User: The target is an N-acetyltransferase domain-containing protein from bacteria.

Target sequence: MTIEFESAAPEHADELVRVRINAMRESLTRIGRFDPERARERFLGGFTPEHTRFINFQGERVGFVVVKPEGGALKLDHLYIEPEFQRLGIGASVLRSIFSVADEHGLKITVTALRDSDSNQFYLRHGFEYQDESEWDINYIRFPQPLAVSIS

Starting minibinder: MSEIDRFLADYGRYVAENFGEEIAENALNVIERRRAKGASDAQLREAARQLLEGLEDNAEDADRHRRNR

A model of the two together, with the target as the first chain:
């Protein structure tokens, strides 16, 4: 699967908020934690355009990803896919791209999921391991994997 | 019925059988958006191939972790 990344800019803030709210609506409504105004405030409070990229598939912006360098590790801060493009393997392809970079540089990846959300199973399915938790969140970590290279 | 329409019908049936009806509907909707924007039959076949590759890779990763361990 071919995906491409496109750097975000400060003027994309409202579009990114819309994408995030659309992507999280169903799963968070199911667990009674969907609050679009709070979601907007939390996203904007931490928005770093320089670490934010749109995910492009088949000529369309289908979501976005935020990866921040953090003390010798990578923080996967956001990964959201529009509902029409969910469950087609796009999120997994984005993770594989991030994993390839992390493994090449020997970097751990950390991610936080809302307690009881569907994101927990998604990260566990893709090689993240439980690290710790708080009242609202579960923190996961992925350790870098050895590269499969041949002597050339 | 054109060759591409037959291909997409068979594709949708295959995806539905292996990954579910909702996933098949979403995959066909993505391909149809490409068609509506003027994608060629070859481009539609490639989009279908990439979507199926992504679904198969995702299933393989999940299965590996479930068995581990």

All structures and changes in binding here are predictions, not measurements.

Can I order the binder with N58M/A62E without worrying about losing binding?

Reply: Yes, binding is predicted to improve, and this design becomes the incumbent. In the binder's third helix, Asn58 rests against target Ala92 and hydrogen-bonds to target His126, whereas Met58 lies against target loop residues Arg87 and Gly89. Binder Ala62 has no steady contact, but Glu62 reaches target Arg125, a plausible partner for an acid. The binder also shifts on the target, and neither mutation can take the credit alone.

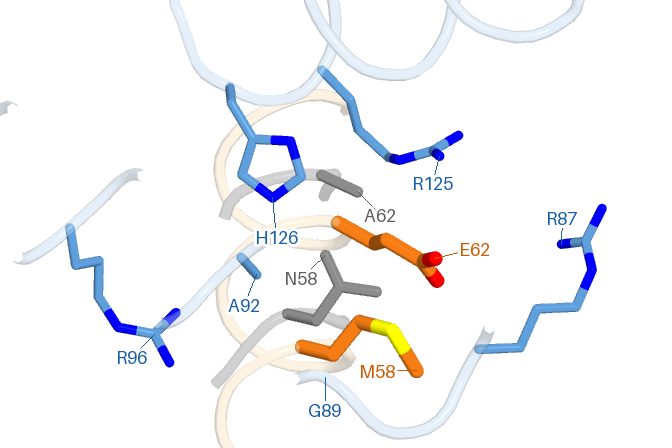
N58M/A62E, with old side chains in gray, new ones in orange, and target residues including Arg87, Gly89 and Arg125 in blue. Here and below, any dashes link polar atoms that lie close in one sampled model; the text goes by what most predictions agree on, which may be fewer bonds.

User: Pick the right word for binding with A47I added: stronger or weaker?

Reply: Stronger, by prediction, so Ile47 is carried forward. Ala47, in the binder's third helix, touches only target Gln58. Isoleucine keeps that contact and also reaches target Phe57, probably covering more of the aromatic ring with its larger nonpolar side chain.

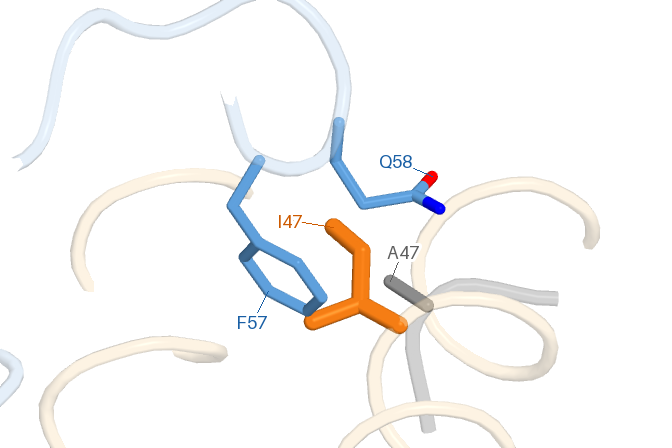
A47I beside target Phe57 and Gln58.

User: If you tried R34H in the binder, what outcome would you anticipate?

Reply: A decline in predicted binding, so the incumbent stays. Arg34, in the binder's second helix, leans on target Gln58 and hydrogen-bonds to its backbone. Histidine is shorter and mostly uncharged, yet does both as well, so the contacts don't explain the loss.

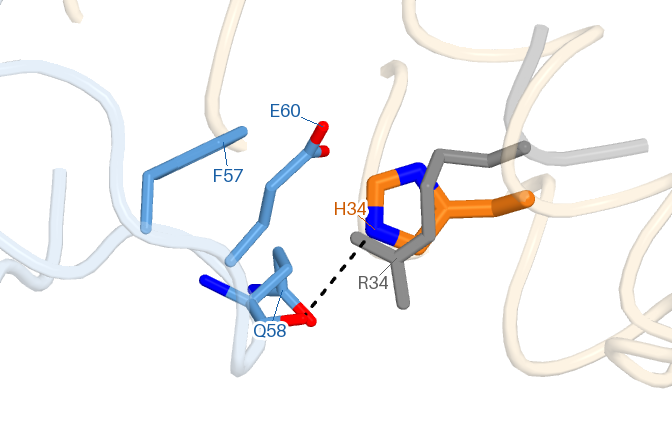
R34H with target Phe57, Gln58 and Glu60.

User: Up, down, or flat: binding after E46A/L51E?

Reply: Far down in the prediction, and neither mutation is kept. In the binder's third helix, Glu46 only grazes target Gln58, while Leu51 nestles against target Phe57 and Leu88. The new design cannot be placed reliably, so its contacts are unknown. Burying a charge against that nonpolar patch is the likelier problem, though the pair doesn't isolate it.

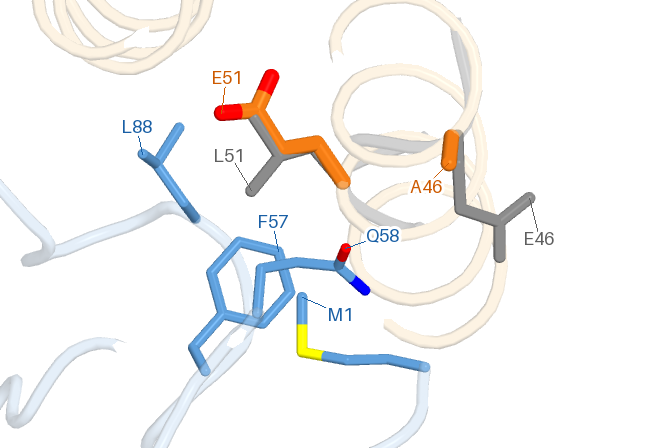
E46A/L51E laid onto the incumbent's pose, near target Phe57, Gln58 and Leu88.

User: Can I order V30Y/L55M and expect to keep binding?

Reply: No, predicted binding drops sharply, and the incumbent stands. Val30, in the binder's second helix, touches target Phe85. Tyrosine adds contact with target Phe57 and a hydrogen bond to target Glu60. In the third helix, binder Leu55 sits against target Leu88, which methionine only brushes. The ring may be too bulky despite its new contacts, or the looser fit at Leu88 may be responsible.

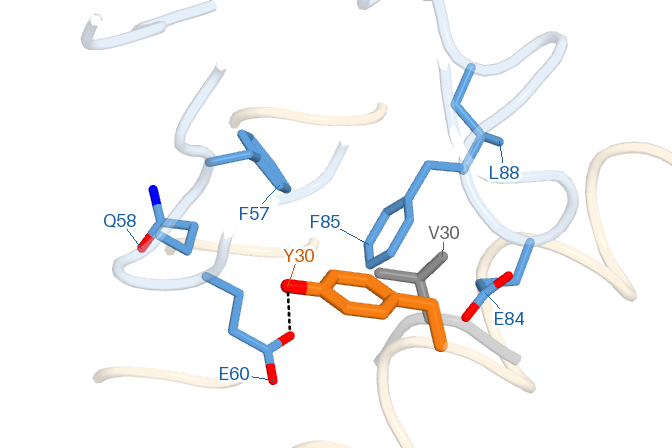
V30Y among target Phe57, Glu60 and Phe85.

User: Which word fits binding with Q50N/M58I: stronger or weaker?

Reply: Much weaker, as modelled, so both are dropped. Gln50, in the binder's third helix, touches target Met1 and Phe57 and hydrogen-bonds to the backbone of target Thr2. The shorter asparagine retains these and engages Thr2 further. Binder Ile58 touches target Gly89, as Met58 does. These contacts offer no clear cause.

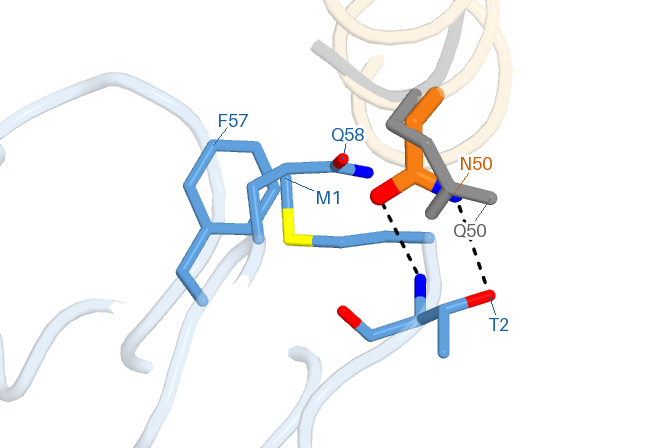
Q50N near target Met1, Thr2 and Phe57.

User: What would you anticipate for binding with E22D?

Reply: Essentially no predicted change, and the incumbent keeps Glu22. Either acid at this position in the binder's second helix forms a salt bridge with target Arg87, whose long, flexible side chain probably accommodates the shorter partner.

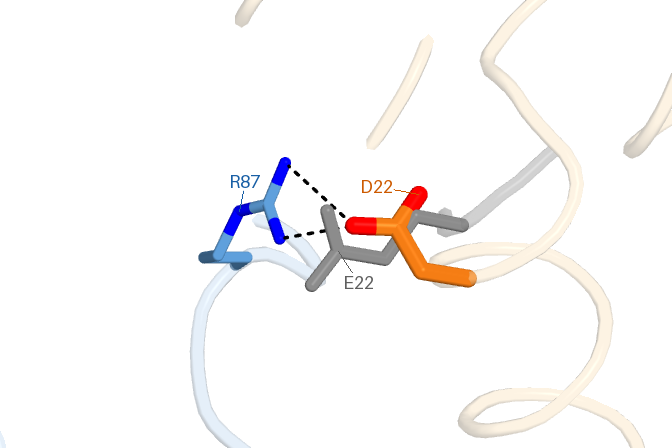
E22D beside target Arg87.

User: Is binding up, down, or flat after A27L?

Reply: Down, by prediction, so Ala27 stays in the binder's second helix. Alanine scarcely reaches target Leu88, while leucine settles against it, and binder Asn26 and Arg33 gain polar contacts with target Glu84. However, binder Leu51 loses target Leu88, binder Gln50 loses target Met1, and binder Glu22 loses its salt bridge to target Arg87. The new leucine may compete for a surface Leu51 already covers.

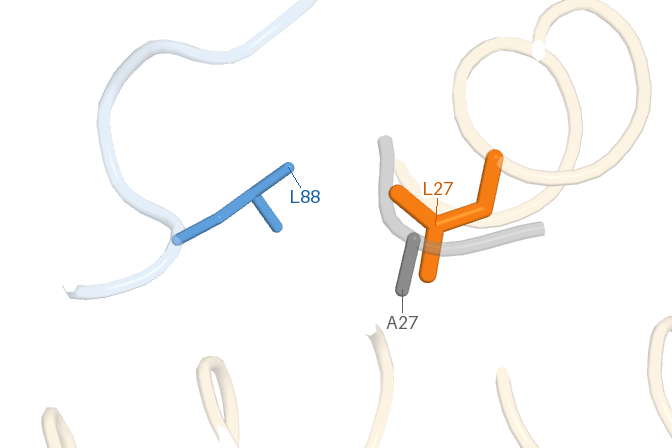
A27L beside target Leu88.

User: Can I order Q50D without worrying about binding?

Reply: No, binding is expected to drop, so Gln50 remains. Aspartate preserves this binder position's contacts with target Met1, Phe57 and the Thr2 backbone, and adds packing against Thr2 and a hydrogen bond to target Gln58. The contacts alone don't account for the decline, though shielding a charge from water beside Phe57 could be costly.

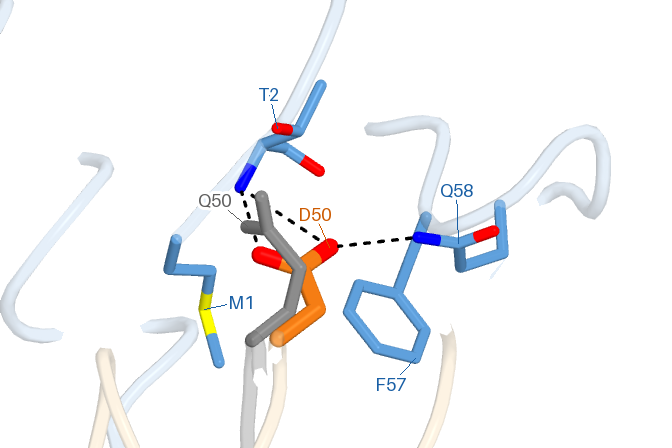
Q50D with target Met1, Thr2, Phe57 and Gln58.

User: Pick a word for the E22Q/D57A design's binding: stronger or weaker?

Reply: Neither; it is predicted to be about equal, and the incumbent is unchanged. Binder Gln22 gives up the salt bridge to target Arg87. In the third helix, binder Asp57 lies against target Arg96, which alanine hardly reaches, and binder Glu62 stops packing against target Arg125. These contacts seem dispensable, unless the mutations offset each other.

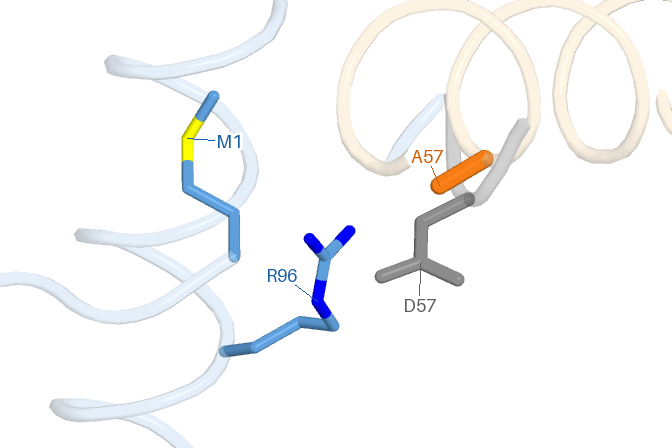
D57A with target Met1 and Arg96.

User: If you tried M58Y, what would you expect of binding?

Reply: A predicted decline, so Met58 stays. Methionine lies against target Gly89, whereas tyrosine meets target Arg125 and His126 and hydrogen-bonds to the arginine. Binder Arg69 gains a hydrogen bond to target Gln121, but binder Glu62 loses its packing on Arg125. The new contacts apparently don't repay leaving the target's Gly89 loop and displacing Glu62.

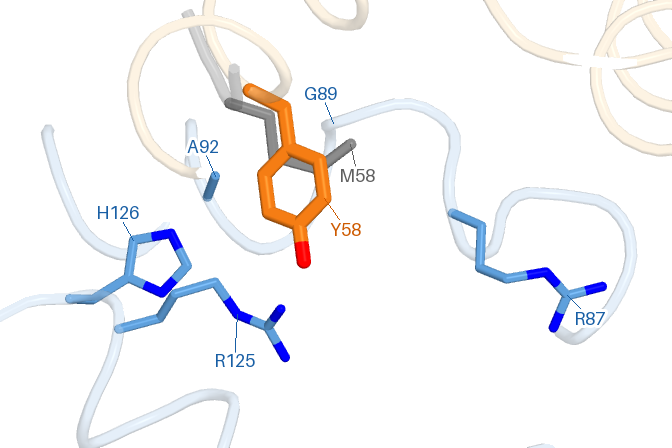
M58Y among target Gly89, Arg125 and His126.

User: Up, down, or flat: binding after L51S/R64L?

Reply: Steeply down, as computed, and both are left behind. In the binder's third helix, Leu51 spans target Phe57 and Leu88, while Arg64 has no lasting contact. No dependable bound arrangement emerges for this design. A small polar serine probably leaves the nonpolar patch uncovered, which fits the design containing L51E, although each carries a second mutation.

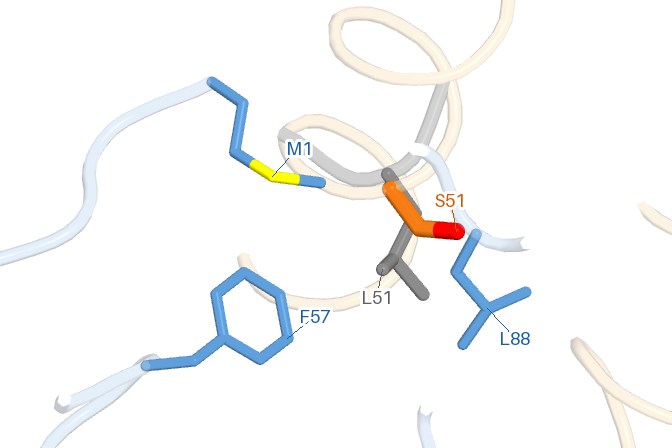
L51S laid onto the incumbent's pose, near target Met1, Phe57 and Leu88.

User: Could I order V30A without risking binding?

Reply: No, predicted binding falls a long way, so Val30 is retained. Alanine still touches target Phe85, as valine does, while binder Gln50 loses contact with target Met1. A lone methyl group probably fills this spot poorly. Taken with the Tyr30 design, that suggests a preference for intermediate size.

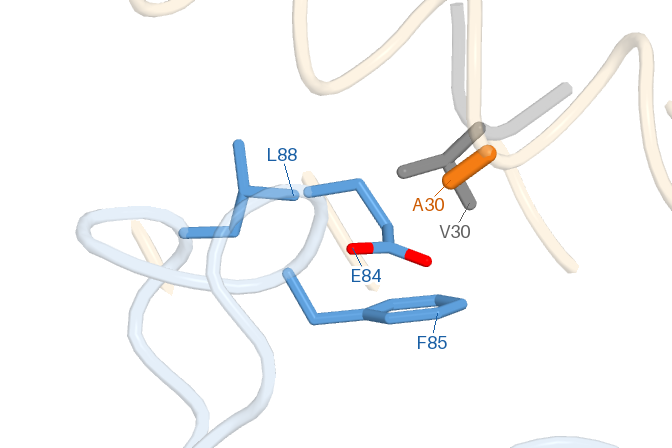
V30A near target Glu84, Phe85 and Leu88.

User: Stronger or weaker: which describes binding with D57Q?

Reply: Stronger in the prediction, and Gln57 joins the incumbent. Both aspartate and glutamine rest against target Arg96, and elsewhere binder Glu62 loses its packing against target Arg125. A longer, neutral side chain may sit more comfortably here, but the contacts don't reveal why it helps.

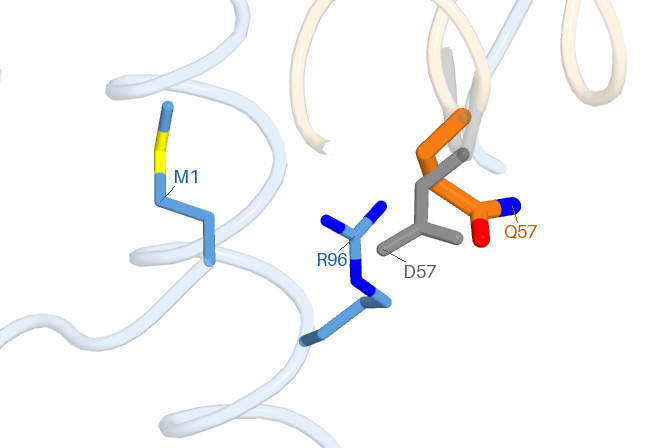
D57Q with target Met1 and Arg96.

User: What outcome for binding would you anticipate from L55Q?

Reply: A decline, as modelled, so the binder keeps Leu55. Leucine fits against target Leu88, while glutamine only skims it. A polar amide is probably a poor substitute for hydrocarbon next to a leucine.

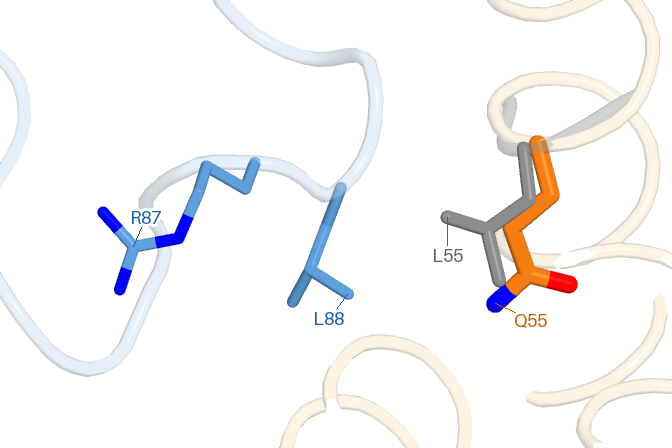
L55Q beside target Arg87 and Leu88.

User: Does binding go up, go down, or stay flat after Q50H/E62W?

Reply: Far down, by prediction, and the incumbent holds. Binder His50 keeps target Phe57 and the Thr2 backbone bond and adds a hydrogen bond to target Gln58, but loses target Met1. Binder Trp62 trades glutamate's salt bridge with target Arg125 for packing against Arg125 and His126 and a hydrogen bond to the latter.

Elsewhere, binder Glu53 loses its bond to the target's Met1 backbone, binder Met58 swaps target Arg87 for Ala92, and binder His65 leaves target Arg125. The rings may unsettle the third helix's fit, but their effects can't be separated.

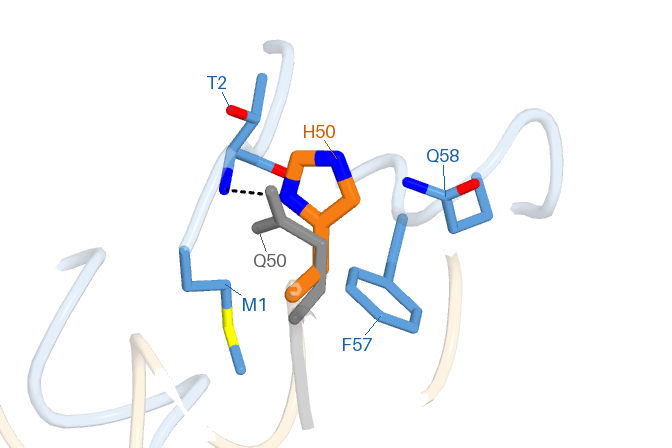
Q50H among target Met1, Thr2, Phe57 and Gln58.

User: Can I order I23S/R34H/L55I without worrying about losing binding?

Reply: Yes, binding is predicted to improve, and all three enter the incumbent. In the binder's second helix, Ile23 only grazes target Arg87 and Leu88, whereas serine hydrogen-bonds to the Arg87 backbone. Binder His34 replaces arginine's bond to the target's Gln58 backbone with packing against Gln58 and a hydrogen bond to target Glu60. Binder Ile55 keeps leucine's contact with target Leu88.

Binder Asn26 also gains contact with target Glu84 and hydrogen bonds to the backbone of target Pro83 and Gln86, perhaps because the small serine lets that loop come closer. No mutation is isolated here, and since R34H alone lowers predicted binding, it may either depend on its companions or be carried by them.

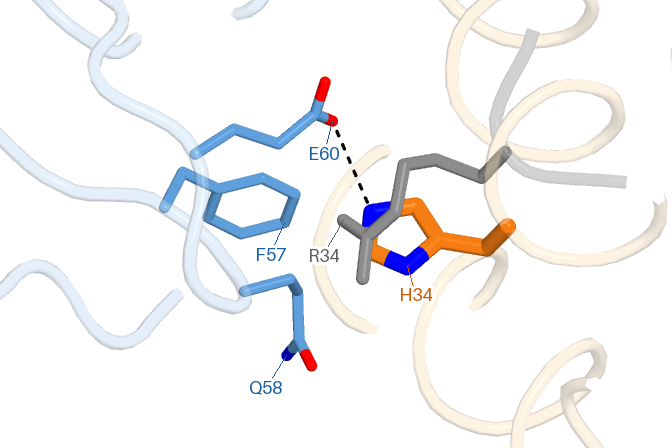
R34H near target Phe57, Gln58 and Glu60.

User: Pick the word for binding with M58G: stronger or weaker?

Reply: Weaker, as computed, so Met58 remains. Methionine covers target Arg87 and Gly89, while glycine makes no consistent contact. Binder Glu22 gains a salt bridge to target Arg87, and binder His34 and Lys37 gain contacts with target Glu60. But binder Val30, Glu62 and His65 lose their links to target Phe57, Arg87 and Gln121, respectively. Lost packing and glycine's tendency to loosen helices could both contribute.

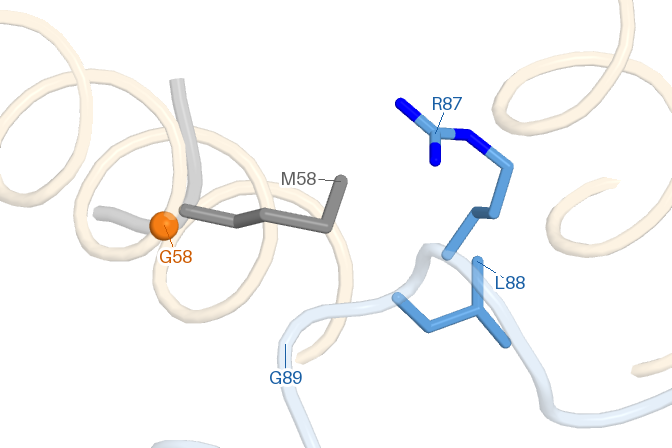
M58G beside target Arg87, Leu88 and Gly89.

User: If you tried N26I/V30A, what would you anticipate for binding?

Reply: A large predicted decline, and neither is kept. In the binder's second helix, Asn26 bonds to the backbone of target Pro83 and Gln86 and touches target Glu84 and Leu88, while Val30 meets target Phe57 and Phe85. The new design has no trustworthy placement. Isoleucine's side chain cannot make those hydrogen bonds, but V30A alone is already very damaging in an earlier design, so the share due to N26I is unknown.

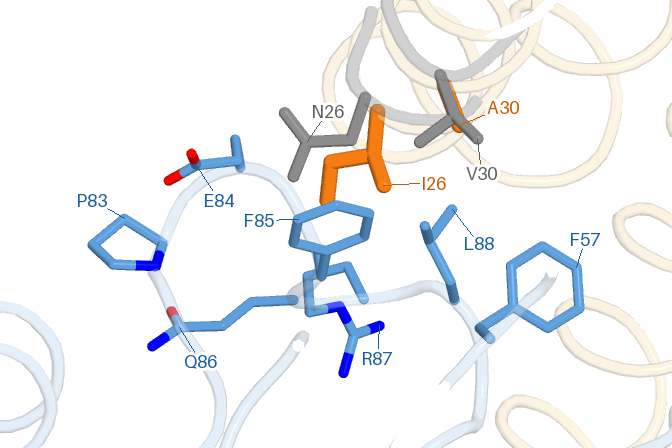
N26I/V30A laid onto the incumbent's pose, near target Phe57, Pro83, Phe85 and Gln86.

User: Which design ranks best overall?

Reply: The one carrying I23S/R34H/A47I/L55I/D57Q/N58M/A62E. It is predicted to bind far better than the start, with a confidently modelled interface.

Its sequence: MSEIDRFLADYGRYVAENFGEESAENALNVIERHRAKGASDAQLREIARQLLEGIEQMAEDEDRHRRNR

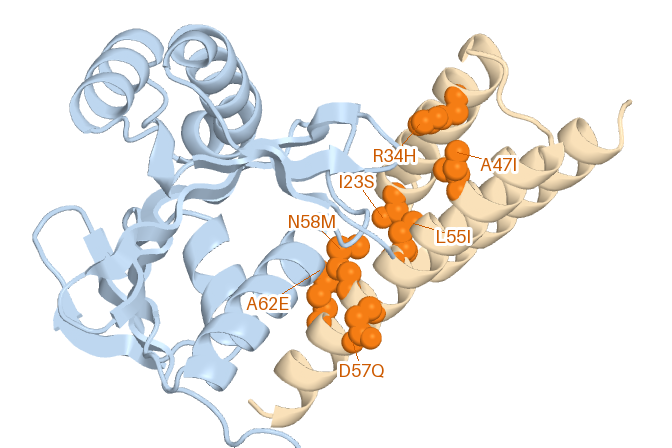
The whole final complex, with the target in pale blue, the binder in pale orange, and side chains that differ from the start as orange spheres.

User: What does this target want from a binder?

Reply: The predictions favor well-fitted nonpolar side chains over target Phe57, Phe85 and Leu88. On the binder, that means valine at 30, isoleucine at 47, leucine at 51, and leucine or isoleucine at 55. At binder position 58, flexible methionine against target Arg87 and Gly89 does better than tyrosine or glycine.

Around that core, they favor neutral polar side chains that reach the target's backbone: binder Gln50 at target Thr2 and, with less direct support, binder Ser23 and Asn26 along the target loop from Pro83 to Arg87. Glutamine also beats aspartate at binder position 57, beside target Arg96. The best design pairs binder Arg33, Asp61 and Glu62 with target Glu60, Arg96 and Arg87, respectively, though these salt bridges aren't tested singly, and binder position 22 appears tolerant.

The predictions argue against putting charged or polar groups in the nonpolar core, shrinking binder Val30, crowding target Leu88 from binder position 27, or placing aspartate at binder position 50. They also disfavor adding bulk merely to gain contacts, since several designs make new ones and still rank lower.